Recognition of a DUF1795 domain-containing protein by a designed nanobody

The starting design is a nanobody (VHH) modelled against a DUF1795 domain-containing protein from Propionibacteriales. All structures and binding effects described here come from computation, and none has been measured at the bench.

Target sequence: MAMLEVPDVFTMLVPDGWTATRSDGTYELTRPGDDGAAHVSVYERDGRPLSDEEIDGVVAQFVARTGVSEMPAITVLNEGRSQRRAVTHFTAEADGQVLGWVVFAVIWPDHLLLCSCTAGPSSPMLAESERMFASIFKPKRRLFRRG

Starting nanobody: EVQLQASGGGLVQAGGSLRLSCAASGRNVKYQTMAWFRQAPGKEREFVTAILWYGGSTSYTDSVKGRFTISRDNAKNTVYLEMNSLKPEDTAVYYCATTTFYIPGSTLKPSDMDYWGQGTQVTVSS

Residues are numbered sequentially along each chain, without antibody-specific numbering. The nanobody sits across a target helix and the strands beside it. From CDR1, Tyr31 rests on target Ala64 and Met71, while Thr33 hydrogen-bonds to target Gln61. From CDR2, Tyr54 lies along the helix and Ser57 hydrogen-bonds to target Glu54. CDR3 brings Phe101 and Ile103 against the strand residues, including target Tyr43. Each trial mutates the template, the best design up to that point, and is compared with it.

Trial 1. The CDR2 mutation p.Tyr54Lys outperforms the starting design in silico and is carried forward. The tyrosine lies against target Asp56, Gly57 and Ala60; the lysine forms a salt bridge with Asp56, while binder Trp53 picks up Ala60. This acidic part of the helix appears better served by a positive charge than by a ring.

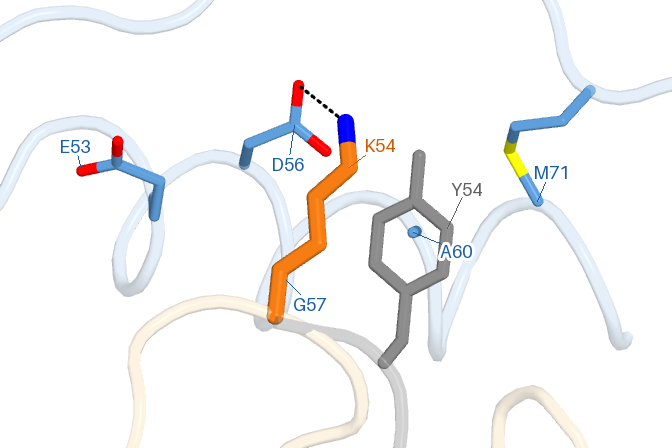
Binder p.Tyr54Lys near target Asp56, Gly57 and Ala60, with the old side chain gray, the new one orange and target residues blue. Here and below, any dashes link polar atoms that lie close in one sampled model; only those that persist from model to model count as bonds in the text.

Trial 2. In CDR3, p.Tyr102Phe is computed to be unfavorable, and the tyrosine stays. Both residues hydrogen-bond to target Gln61 through the backbone, so the contacts do not explain why removing the hydroxyl matters.

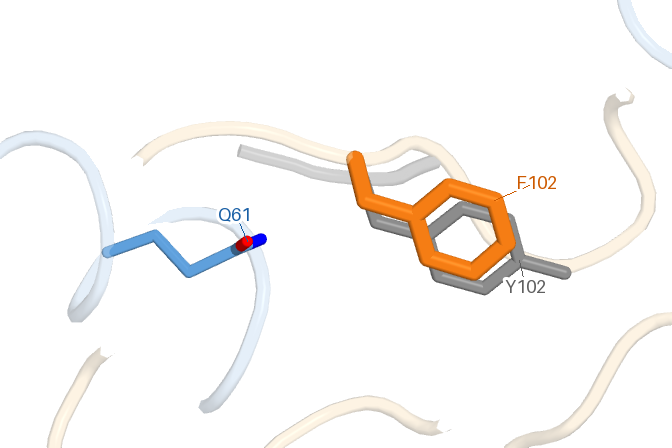
Binder p.Tyr102Phe beside target Gln61.

Trial 3. At the same position, p.Tyr102Trp is predicted to stabilize the complex and joins the template. The backbone bond to target Gln61 persists, and binder Pro104 loses contact with target Leu50. Tryptophan and tyrosine both carry a polar group that phenylalanine lacks, but no target contact accounts for the preference.

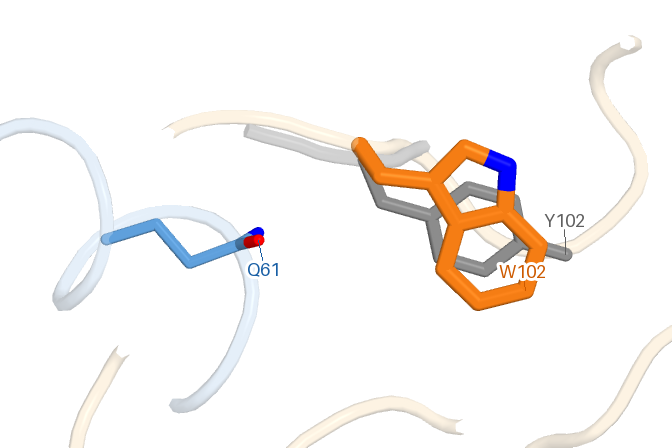
Binder p.Tyr102Trp beside target Gln61.

Trial 4. The pair p.Gly55Tyr + p.Ile103Trp underperforms by a wide margin in silico and is dropped. In CDR2, Gly55 only grazes the target, whereas Tyr55 covers target Glu53, Asp56 and Gly57 and hydrogen-bonds to Asp56. In CDR3, Trp103 keeps the isoleucine's partners, target Tyr43 and Leu112, and adds Arg45, Leu50 and Val58. Binder Pro104 trades target Val58 for Glu54. The added bulk may crowd the interface despite the new contacts, though neither mutation can be singled out.

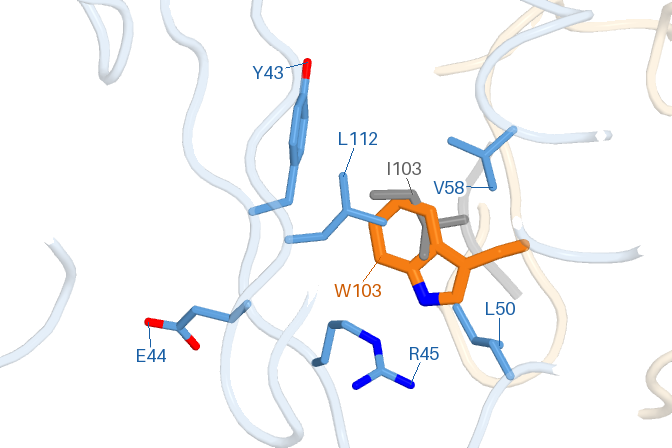
Binder p.Ile103Trp among target Tyr43, Arg45, Leu50, Val58 and Leu112.

Trial 5. The CDR3 mutation p.Phe101Val is predicted to destabilize the complex and is not kept. Phenylalanine occupies a hydrophobic patch between helix and strands, formed by target Tyr43, Val58, Phe62 and Leu114. Valine merely brushes target Tyr43, Gln61 and Arg65, and is probably too short to fill the space.

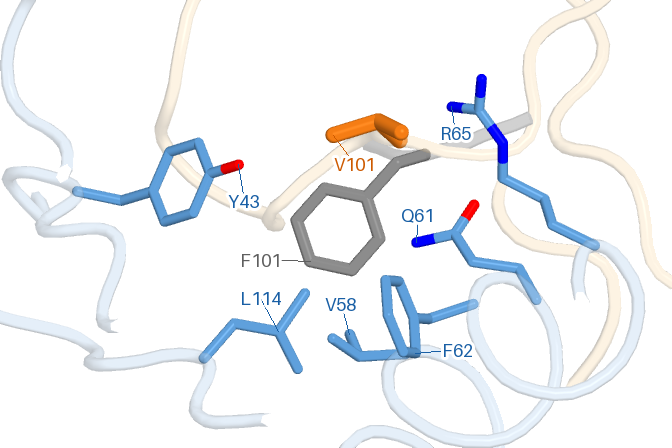
Binder p.Phe101Val near target Tyr43, Val58, Phe62 and Leu114.

Trial 6. Together, p.Leu52Met + p.Phe101Tyr are computed to be strongly unfavorable, leaving the template unchanged. In CDR2, Met52 extends the leucine's contact with target Gly57 to Glu54, Val58 and Gln61. Binder Tyr101, however, leaves the hydrophobic patch and lies against target Arg65. That departure is a plausible cause, although the methionine's share is unknown.

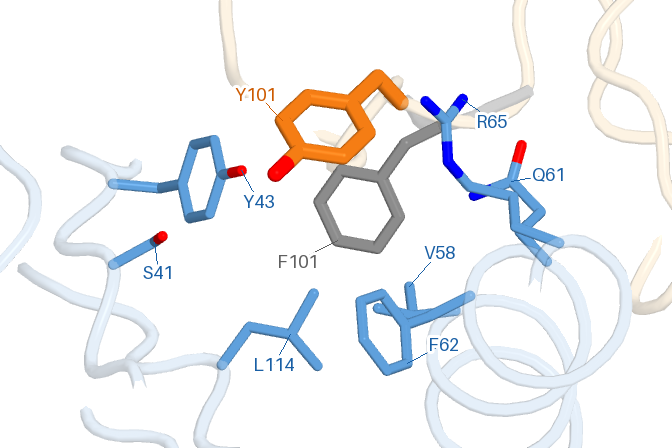
Binder p.Phe101Tyr with target Tyr43, Phe62, Arg65 and Leu114.

Trial 7. With p.Phe101Leu, predicted stability is essentially unchanged, and the template retains phenylalanine. Leucine gives up target Val58 and Phe62 but still reaches Tyr43 and Leu114, and also meets Gln61. Set beside valine, it suggests that nonpolar reach matters more here than aromaticity.

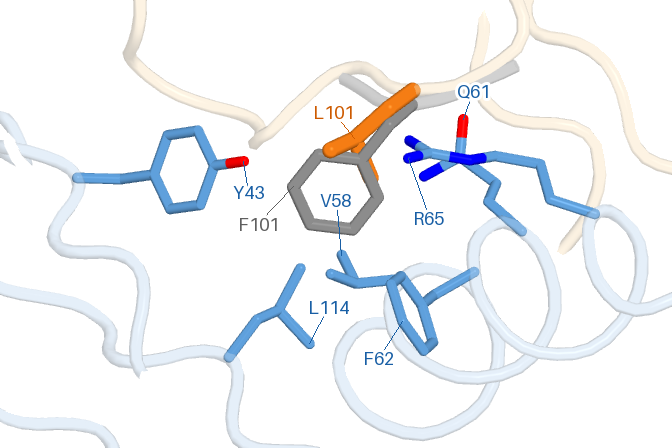
Binder p.Phe101Leu near target Tyr43, Gln61 and Leu114.

Trial 8. The CDR2 mutation p.Leu52Ile outperforms the template in silico and is adopted. Leucine contacts only target Gly57, while isoleucine also meets Val58 and Gln61. Elsewhere, binder Pro104 regains target Leu50, and binder Asn28 loses its hydrogen bond and packing with target Ala64. Branching closer to the backbone may fit the helix surface more snugly.

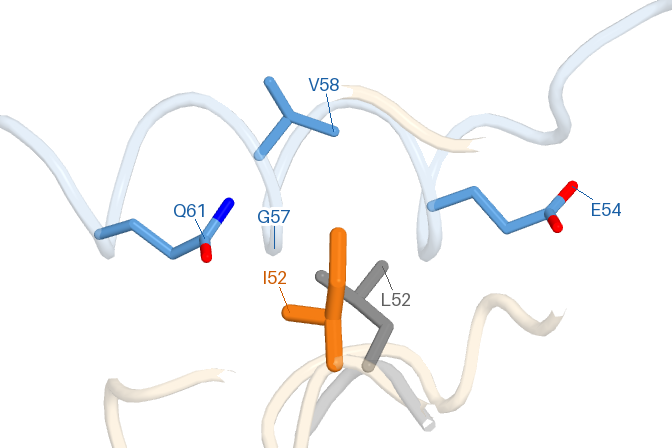
Binder p.Leu52Ile against target Gly57, Val58 and Gln61.

Trial 9. In CDR1, p.Thr33Gly is predicted to destabilize the complex severely and is discarded. Threonine hydrogen-bonds to target Gln61, which glycine hardly reaches. The likely cost is leaving this central amide short of a partner, and glycine may also loosen the loop.

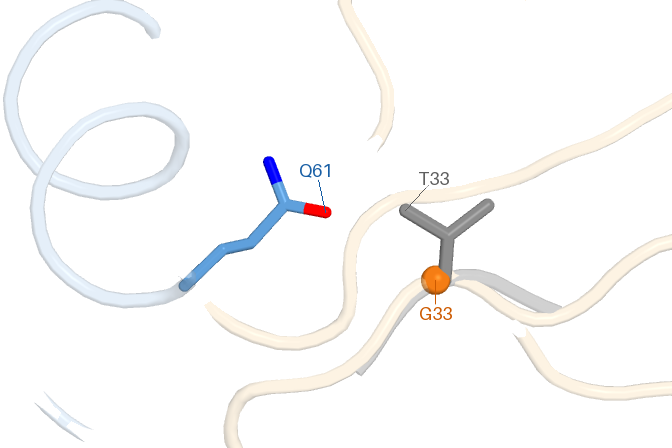
Binder p.Thr33Gly opposite target Gln61.

Trial 10. The CDR3 pair p.Thr100Gln + p.Phe101Tyr underperforms in silico and is set aside. Glutamine rests on target Arg65, as threonine does. This time Tyr101 stays in the patch, keeping target Tyr43, Gln61, Phe62 and Leu114 but losing Val58. A hydroxyl may be poorly accommodated among nonpolar residues, which would fit trial 6, but neither trial isolates the tyrosine.

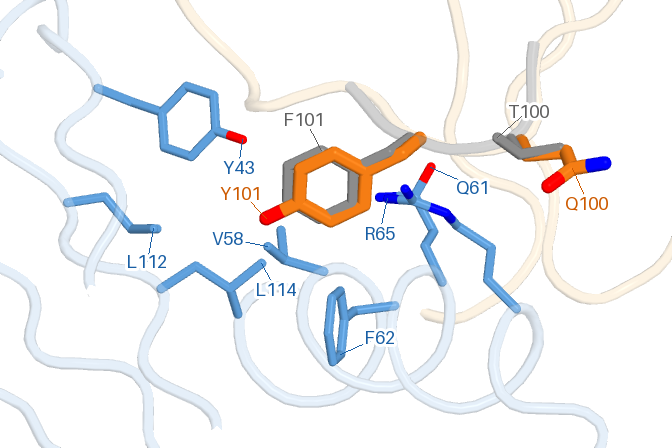
Binder p.Thr100Gln + p.Phe101Tyr near target Tyr43, Gln61, Phe62, Arg65 and Leu114.

Trial 11. The mutation p.Phe101Ser is computed to be highly unfavorable, so phenylalanine remains. Serine gives up the ring's hydrophobic packing and only skims target Gln61 and Arg65, while binder Ile52 loses target Val58. Being both small and polar, serine presumably suits the patch even less than valine.

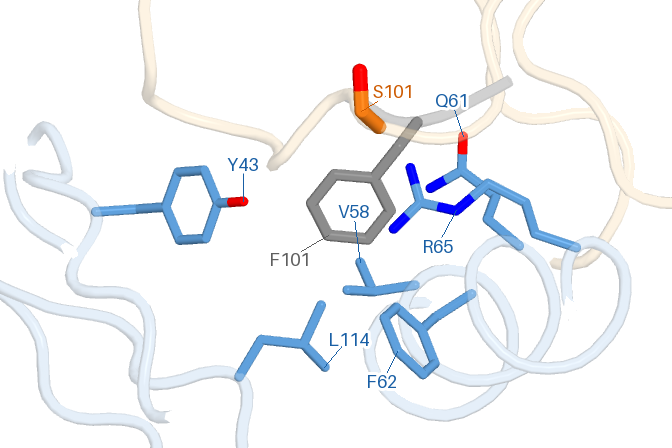
Binder p.Phe101Ser near target Tyr43, Gln61, Phe62 and Arg65.

Trial 12. In silico, p.Ile103Phe underperforms the template, which keeps isoleucine. The ring retains target Tyr43 and Leu112 and adds Arg45 and Val58, but binder Pro104 loses Val58, as it does in trial 4. A large residue here seems to take its neighbor's place on the target.

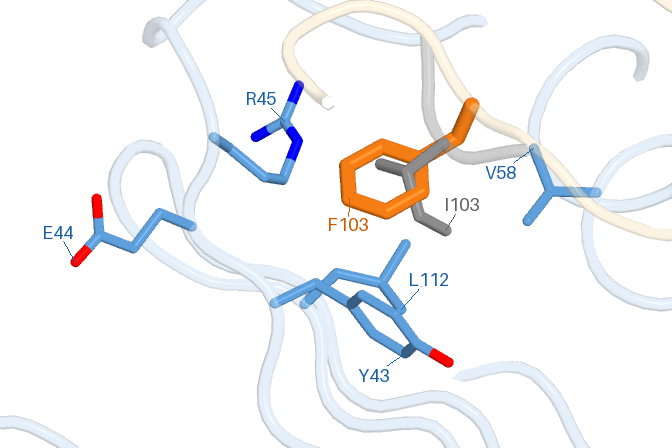
Binder p.Ile103Phe among target Tyr43, Arg45, Val58 and Leu112.

Trial 13. The CDR2 mutation p.Ser57Phe is computed to be about neutral and is not carried forward. Serine's hydrogen bond to target Glu54 gives way to packing against target Arg48, Leu50 and Glu54, while binder Ile52 and Phe101 both lose target Val58. Gains and losses may cancel, and the hydrogen bond appears replaceable.

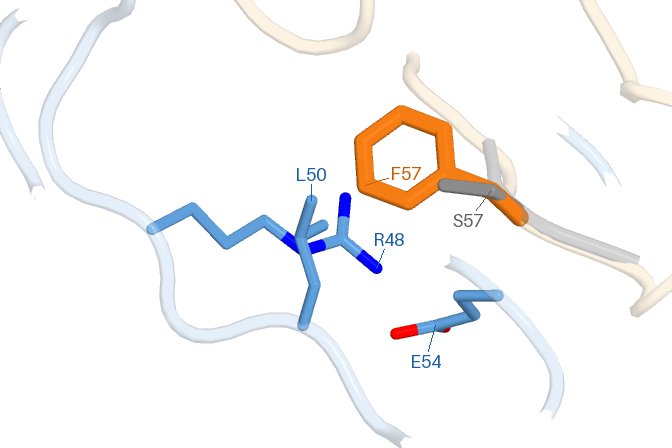
Binder p.Ser57Phe beside target Arg48, Leu50 and Glu54.

Trial 14. In CDR1, p.Tyr31His is predicted to destabilize the complex and is rejected. Both rings lie on target Ala64 and Met71, so the contacts offer no clear explanation. The smaller, more polar histidine may cover these nonpolar residues less well.

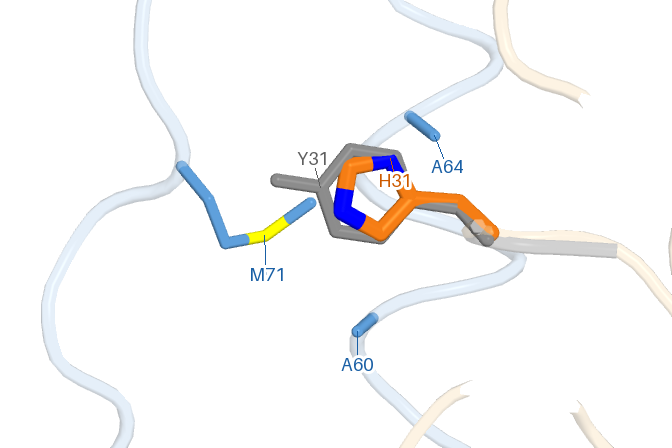
Binder p.Tyr31His near target Ala60, Ala64 and Met71.

Trial 15. The pair p.Ser57Gly + p.Ile103Val is computed to be favorable and enters the template. Binder Gly57 gives up serine's hydrogen bond and scarcely reaches target Glu54. Binder Val103 keeps target Tyr43 and Leu112 and adds Arg45. New backbone hydrogen bonds join binder Pro104 to target Arg45 and binder Gly105 to target Asp46, and binder Tyr31 gains target Ala60. Smaller side chains may let CDR3 settle against the target loop, but the credit cannot be divided between the mutations.

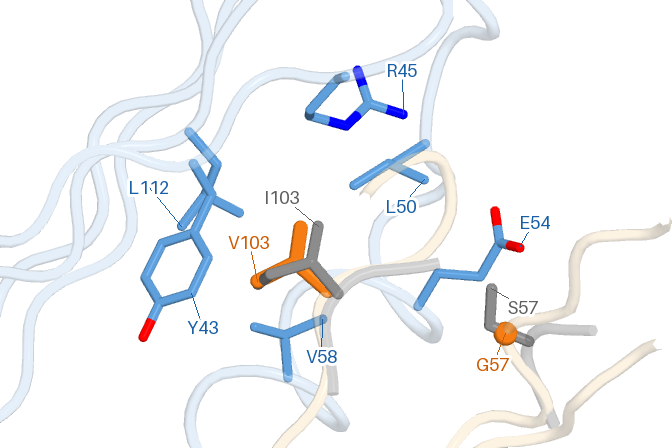
Binder p.Ser57Gly + p.Ile103Val near target Tyr43, Arg45, Glu54 and Leu112.

The best design overall carries p.Leu52Ile + p.Tyr54Lys + p.Ser57Gly + p.Tyr102Trp + p.Ile103Val. It far outperforms the starting design in silico, and its interface is predicted with confidence.

Final nanobody: EVQLQASGGGLVQAGGSLRLSCAASGRNVKYQTMAWFRQAPGKEREFVTAIIWKGGGTSYTDSVKGRFTISRDNAKNTVYLEMNSLKPEDTAVYYCATTTFWVPGSTLKPSDMDYWGQGTQVTVSS

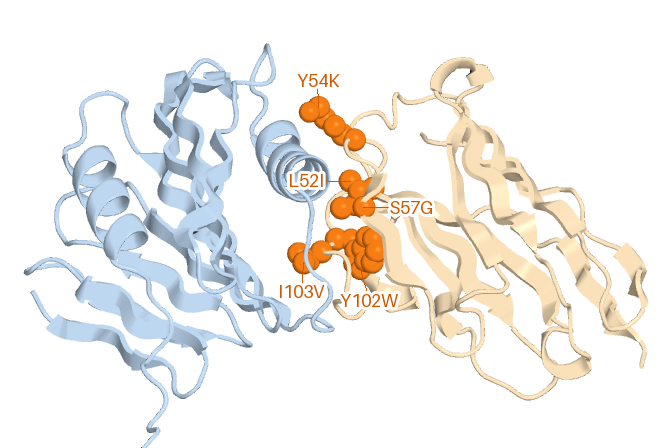
The final complex, with the target pale blue, the binder pale orange and side chains that differ from the start as orange spheres.

For this target, the predictions favor a substantial nonpolar side chain at binder position 101, either phenylalanine or leucine, reaching target Tyr43 and Leu114. They also favor hydrogen bonds to target Gln61, supplied by binder Thr33 and the backbone of residue 102, where tryptophan does best of those tried. Along the helix, the preferred binder residues are isoleucine at 52 against target Gly57 and Val58, lysine at 54 opposite target Asp56, and tyrosine at 31 over target Ala64 and Met71. A compact aliphatic residue at binder 103 is favored, with valine's advantage seen only alongside glycine at 57.

The predictions argue against short or polar residues at binder 101, glycine at 33, histidine at 31, phenylalanine at 102 and aromatic bulk at 103. They reward side chains that match the local shape and polarity, even where a larger one would touch more of the target.